The binder covered a surface of the penicillinase repressor from Pseudomonadota where helices and loops meet, a largely hydrophobic patch bordered by charged side chains and exposed backbone. All structures and outcomes here were computational predictions rather than measurements, so experiments might show different effects on binding.

Target sequence: MPPRPSNAELELLKCLWRQQPLSARELHNAVGESLEWSYSSTRKTLERMLEKGLVQTLDHHGLMVFRAAVGKLPTLAALSADFARRVLEIDGPLPVQAFADSRLLDDEELGQLEAMLRDADQERSQ

Starting minibinder, 92 residues: SDEIEFFFNLMGSDKKKKIAKVAVKIGRKIVKKSGGKLSKKEATEEGYEDAMKELKKKGLIPDDDSKISKSTKLLIKLAAQAGVNQAYAAMN

Here is the predicted structure of the unmutated complex.
């Protein structure tokens, strides 16, 4: 399984999950100004994400573009399970209502996340 | 602390980020004020109530509890709990 994304890496993944593939410039324009970091910082972060297996590159008409190499739901499930266990110290799965009103997930995806969290919790309870 | 804010930012909008930040801070403050004498459960309950009060004062949630969504109330409670747990861990 790929390493946990950093905060900056997750912001880039969120952009890609909304719309992919994207060039390094397009990703920078989406997040670089809000993070107050340079284009070279965005490129360095993308290089690190490549090394970690979080993104992959494609050649699109001679331009290097990026896709997420990790799925949105598996990534959220893993982050949620770790957070619930380690930070919140609860015995059960994180309530998916915490993601309600999120523009990241629709209702079908919330249901899928709930099932994934329930299955992961049952495996841990054995 | 950055990890807690990161996770709650993931679950919500910019407004929910601000809400979670307030609740985490208040959860930590309750533990400090009590000198660690409250249980985690007691501190979380007090932190939730104080966070609700402060958030209404800041205009980040409605004054009328019936107009506050279940997901927002859950967010506030989880954020207060995270702040409490973080503060107790720091006492080691």
């Amino acid at each position: 399984m790929p390493p946990r994304p950093s905060n900056a890496e997750l912001e880039l993944l969120k952009c890609l999950w909304r719309q992919q593939p994207l060039s390094a410039r397009e990703l920078h324009n989406a997040v670089g100004e809000s993070l107050e970091w340079s284009y070279s910082s965005t490129r360095k972060t993308l290089e690190r994400m490549l090394e970690k297996g979080l993104v992959q590159t494609l050649d699109h008409h001679g331009l290097m573009v990026f896709r997420a190499a990790v799925g949105k739901l598996p990534t959220l499930a893993a982050l949620s399970a770790d957070f619930a266990r380690r930070v919140l110290e609860i015995d059960g799965p994180l309530p998916v209502q915490a993601f309600a009103d999120s523009r990241l997930l629709d209702d079908e995806e919330l249901g899928q996340l709930e099932a994934m969290l329930r299955d992961a919790d049952q495996e841990r309870s054995q | 602390s950055d990890e807690i804010e990161f996770f709650f930012n993931l679950m919500g909008s910019d407004k929910k980020k601000k809400i979670a930040k307030v609740a985490v801070k208040i959860g930590r403050k309750i533990v400090k004020k009590s000198g660690g004498k409250l249980s985690k459960k007691e501190a979380t309950e007090e932190g939730y109530e104080d966070a609700m009060k402060e958030l209404k004062k800041k205009g980040l949630i409605p004054d009328d509890d019936s107009k506050i969504s279940k997901s927002t109330k859950l967010l506030i409670k989880l954020a207060a709990q995270a702040g409490v747990n973080q503060a107790y861990a720091a006492m080691n």

The binder's first helix laid F6, F7, F8, L10 and M11 against the target, while its fourth helix ran along the target's stretch from V87 to D101. Every design was compared with the parent, meaning the best sequence up to that point, and mutations always refer to the binder.

The first design, F8L+S71I+N85Y, was expected to be a much weaker binder. No reliable complex emerged. In the parent, F8 had rested on target F83, S71 had hydrogen-bonded to target D101, and N85 to the backbone of target V87 and L88. Isoleucine has no side-chain hydrogen bond to offer and tyrosine is much bulkier than asparagine, but any of the mutations could have been responsible.

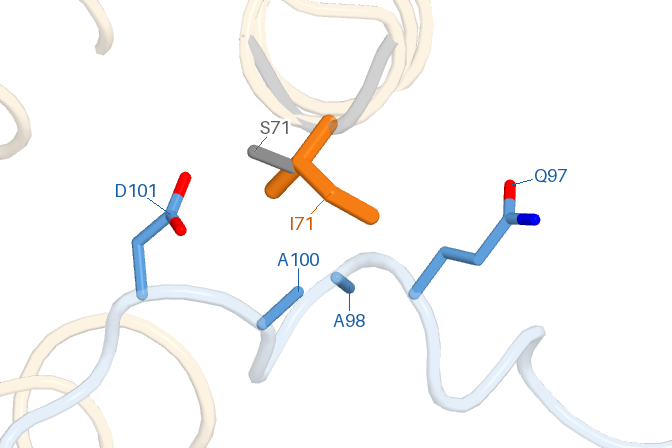
S71I near target Q97, A98, A100 and D101, with the variant laid onto the parent's pose, the old side chain gray, the new one orange and target residues blue. Each close-up shows one of several predicted models, with close polar atoms joined by dashes; the text follows the consensus of the predictions, so the two can differ.

G12L+L74D was predicted to be very helpful and became the parent. Glycine 12, in the loop after the first helix, had made no lasting contact, whereas leucine reached target F99, which binder F7 and F8 now touched too. At 74, leucine had covered target P95, Q97 and A98, and aspartate kept only A98. Burying F99 more fully seemed the likeliest source of the gain, though neither mutation was tried alone.

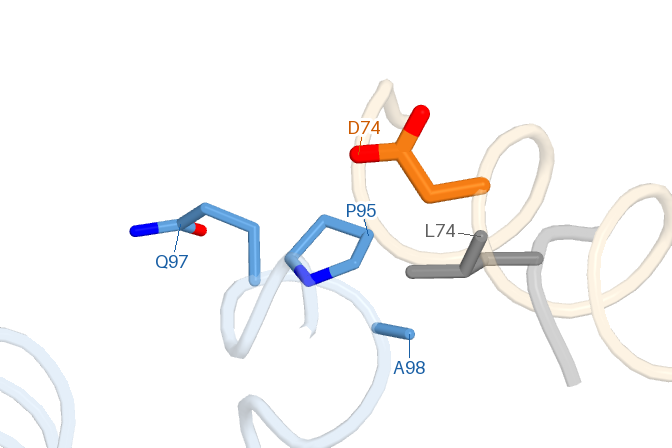
L74D beside target P95, Q97 and A98.

With F6K+F7E+D74N, the design was expected to bind far more weakly, and its position on the target was uncertain. Binder F6 had lain against target N7 and L10, F7 against S80, F83, L94 and F99, and D74 against A98. Putting charges in place of both rings probably disrupted the oily center of the interface, since burying a charge means stripping away its water.

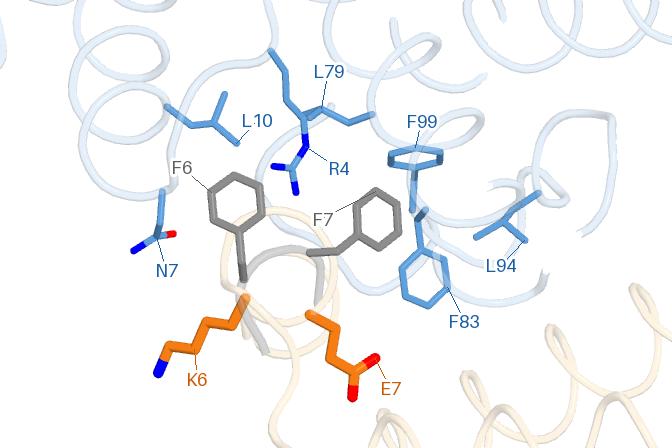
F7E and F6K with target R4, N7, L10, L79, F83, L94 and F99.

E3D+L12Y+K16R+D74S was predicted to be very harmful. Binder D3 formed salt bridges with target R4 and R86, and R16 formed one with D101. However, Y12 left target F99 for A98, S74 only grazed the target, and binder F8 lost both F83 and F99. The new polar contacts apparently could not make up for the lost hydrophobic packing.

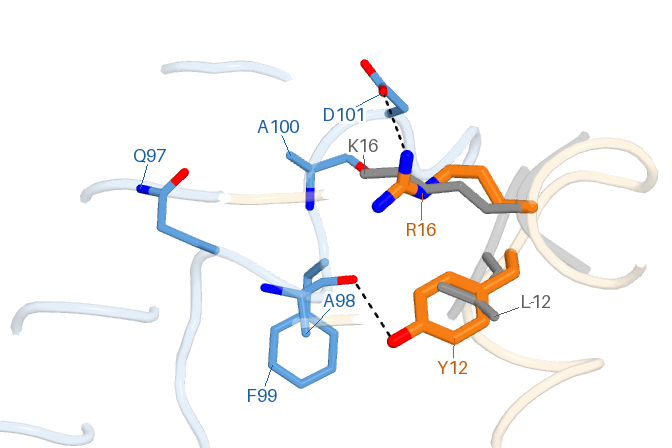
K16R and L12Y with target Q97, A98, F99, A100 and D101.

K16Q+Q81M was predicted to be harmless but no improvement, so the parent stayed. Lysine 16 had hydrogen-bonded to the backbone of target A98 and A100, while glutamine simply leaned on D101. Methionine 81 still lay against target L88 but gave up glutamine's bond to its backbone. Those hydrogen bonds therefore looked dispensable, or were offset by new contacts such as binder L10 with target L79.

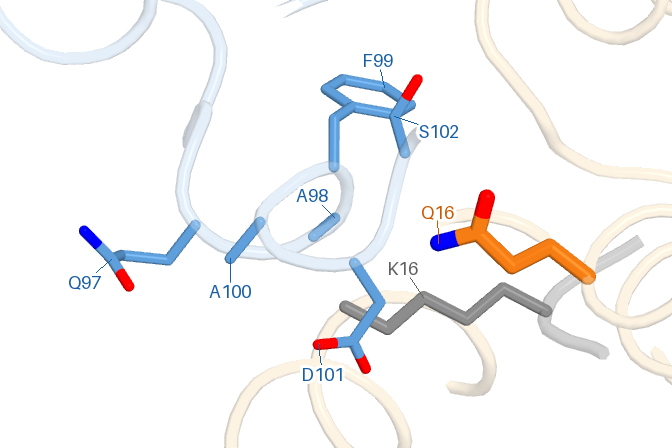
K16Q beside the target's stretch from Q97 to S102.

A far weaker binder was expected from L78F+N85D, which yielded no dependable pose. Binder L78 had sat on target P95, where a ring may have been awkward to fit. The amide of N85 could donate hydrogen bonds to the backbone of target V87 and L88, which a charged aspartate cannot do.

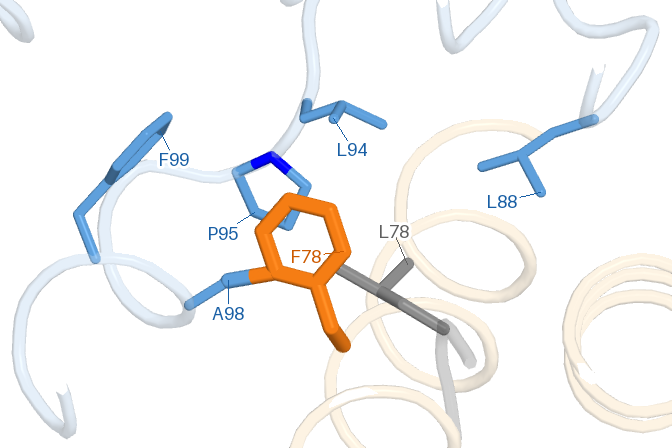
L78F among target L88, L94, P95, A98 and F99.

F6E+K16F+S71V+N85K was also predicted to be very harmful. The binder settled in a different pose, with F16 on target F83 and V71 just brushing L104. Neither E6 nor K85 held a steady contact, so the packing on target N7 and L10 and the bonds to V87 and L88 were missing from those positions. Such a rearrangement said little about any single mutation.

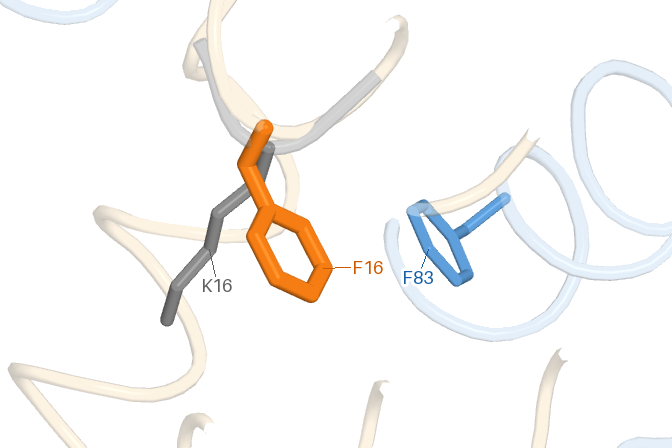
K16F near target F83, with the old binder laid onto the new pose.

K21Q+E46K+K77D left predicted binding about the same and was not kept. None of these binder positions touched the target consistently before or after, which probably explained why even charge reversals were tolerated.

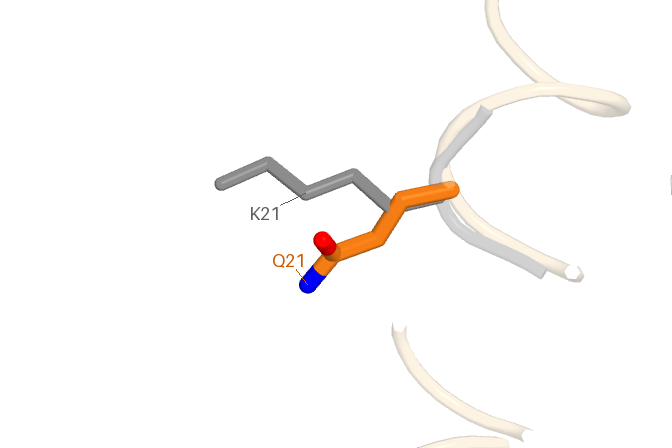
K21Q, with no target residue close enough to be drawn.

For L78F+N85K, the prediction was a much weaker binder. Locally it looked attractive: F78 reached target F83, L88 and L94 as well as P95, and K85 hydrogen-bonded to the backbone of L88 and E89. But binder F8 lost target F83 and F99, and D74 lost A98. The larger ring may have gained its contacts by displacing its neighbors, although N85K could have contributed as well.

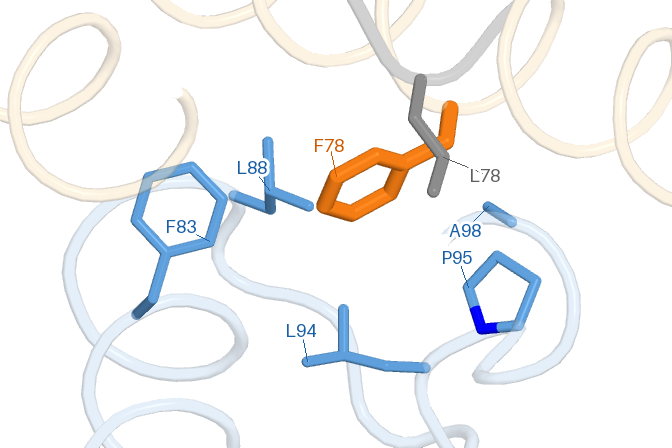
L78F with target F83, L88, L94, P95 and A98.

F7L+Q81R was predicted to do great harm, and the model could not place the binder with confidence. Leucine kept position 7 hydrophobic but may have been too small for the space among target S80, F83, L94 and F99. Arginine at 81 also brought a charge to a position that had rested on target L88.

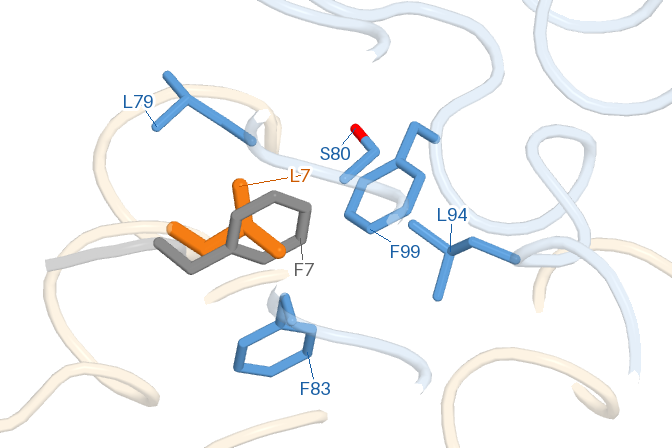
F7L with target L79, S80, F83, L94 and F99.

The F6L+M11L+D74F design was expected to be a far weaker binder. Its contacts did not explain why. Binder L6 still met target N7 and L10, L11 kept F99 and added L105, and F74 stayed on A98. Binder E3 did move near the like-charged target D82, but that seemed a small change for so large a loss.

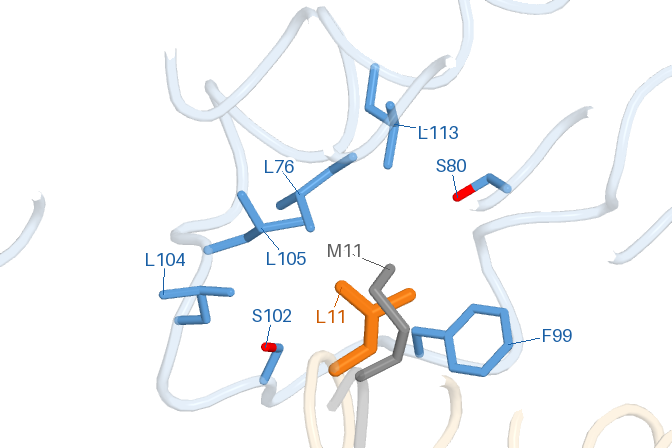
M11L with target L76, S80, F99, S102, L104, L105 and L113.

K15E+K16Q+Q81M was expected to be a stronger binder and became the new parent. Binder Q16 lay against target S102, M81 against L88, and binder L10 gained target L79 and a backbone hydrogen bond to K14. Since K16Q+Q81M had been neutral on the same parent, K15E made the difference in this combination. It had no steady target contact, so its effect was presumably indirect, perhaps easing repulsion in the lysine-rich start of the binder's second helix.

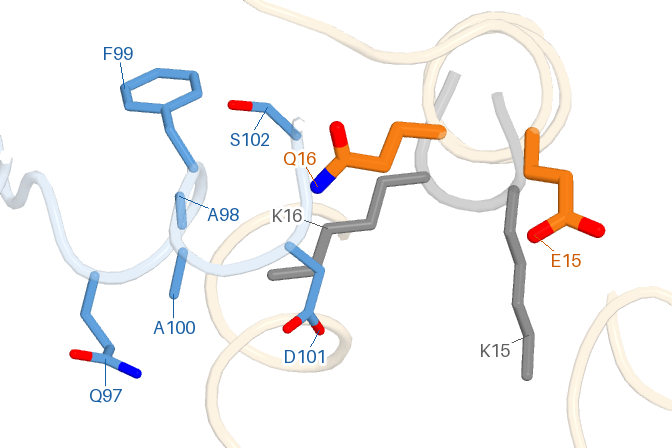
K16Q and K15E near the target's stretch from Q97 to S102.

E3D+K58R+K77D+Q86H was predicted to be helpful, and it was carried forward too. Only position 3 touched the target. The shorter aspartate kept the salt bridges to target R4 and R86, added contact with V87 and no longer sat close to the negative D82. That made E3D a plausible contributor, but it was not isolated and had appeared earlier in a design that fared badly.

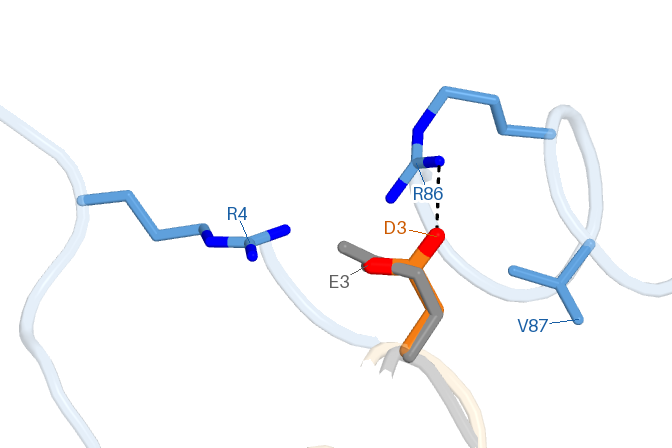
E3D with target R4, R86 and V87.

A weaker binder was expected from F6Y+N9L+D74A+L75V. Binder F6 had spread over target R4, S6, N7, L10 and L79, whereas tyrosine kept just N7 and turned to hydrogen-bond with E11. Position 9 lost its backbone bond to target K14, and binder D3 lost R86. Both A74 and V75 touched target A98, but that apparently did not compensate for the shifts along the first helix.

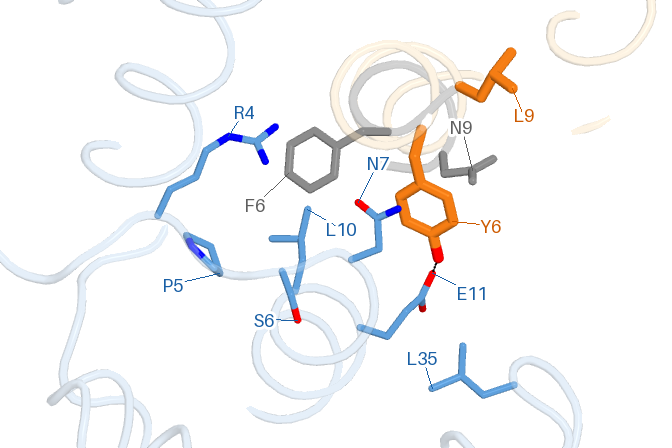
F6Y and N9L with target R4, P5, S6, N7, L10, E11 and L35.

Q16K+S71G+N85L was predicted to be harmful. Lysine 16 regained its bonds to the backbone of target A98 and A100. Glycine 71, however, lost serine's hydrogen bonds to target Q97, A98 and D101, and L85 lay on L88 and E89 without asparagine's bonds to the backbone. Losing these polar anchors on the fourth helix was a likely cause, and binder F6 and L10 also came away from target L79.

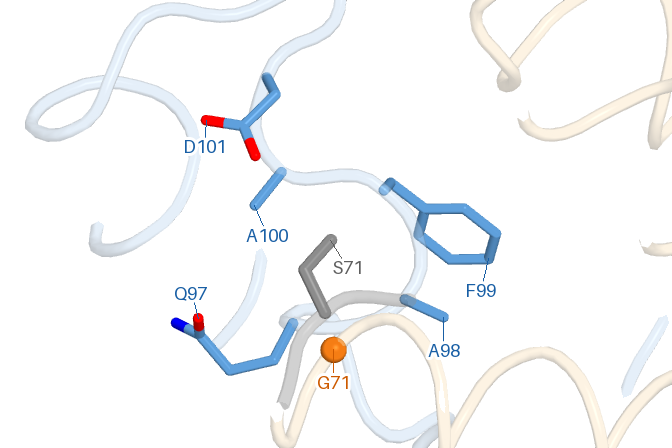
S71G beside target Q97, A98, F99, A100 and D101.

M11I+K70L+T72N+N85G was expected to be a much weaker binder. Isoleucine 11 kept target F99 but lost L104 and the backbone hydrogen bond to S102, perhaps because its branched side chain lacked methionine's reach. Glycine 85 let go of target V87 and L88 altogether. Binder positions 70 and 72 had hardly touched the target and so seemed less likely causes.

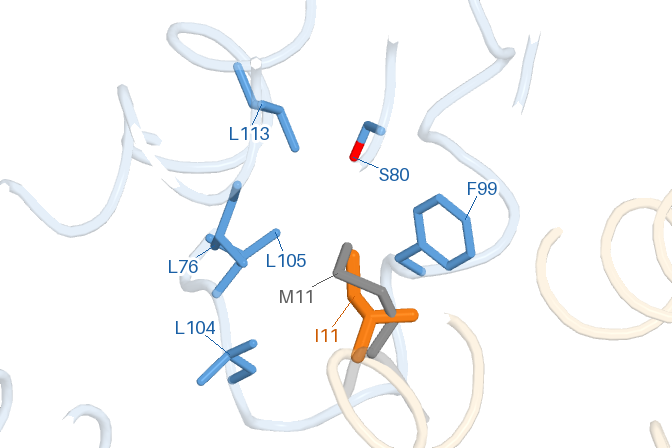
M11I with target L76, S80, F99, L104, L105 and L113.

The best design overall was the one produced by E3D+K58R+K77D+Q86H, which also inherited G12L+L74D and K15E+K16Q+Q81M. It had a confidently modelled interface and was expected to be a far stronger binder than the starting sequence.

Final sequence: SDDIEFFFNLMLSDEQKKIAKVAVKIGRKIVKKSGGKLSKKEATEEGYEDAMKELKKRGLIPDDDSKISKSTKDLIDLAAMAGVNHAYAAMN

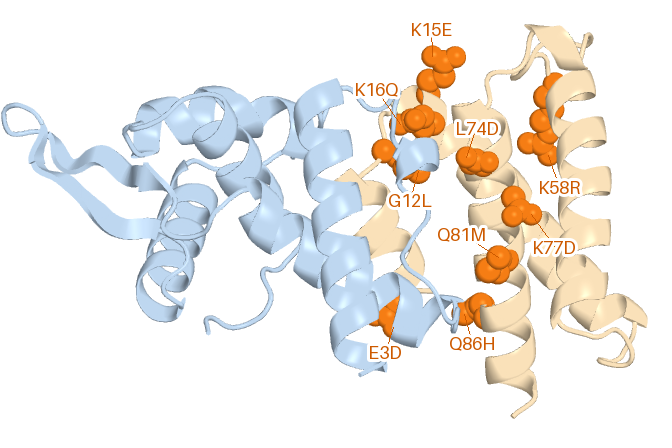
The final complex, with the target pale blue, the binder pale orange and side chains that differ from the start shown as orange spheres.

For this target, the predictions favored a closely fitted hydrophobic center. That meant phenylalanines at binder 6, 7 and 8 to cover target L10, L79, F83 and L94, leucine at 10 against L76 and L79, and methionine at 11 with leucine at 12 around F99. On the fourth helix, leucine at 78 and methionine at 81 covered target L88.

At the rim, the predictions favored small polar side chains: aspartate at binder 3 between target R4 and R86, serine at 71 by the Q97 to D101 stretch, aspartate at 74 beside A98, and asparagine at 85 for the backbone of V87 and L88. Glutamate at 15 helped alongside Q16 and M81 without a steady contact of its own.

The changes to avoid were charges or smaller side chains in place of the aromatic rings, branched residues at 11, a ring at 12 or 78, and any of the replacements tried for N85. All of these came with other mutations, so they were patterns across designs and not proven single effects. Extra contacts at one position were a poor guide to predicted binding when the packing on target F83 and F99 suffered.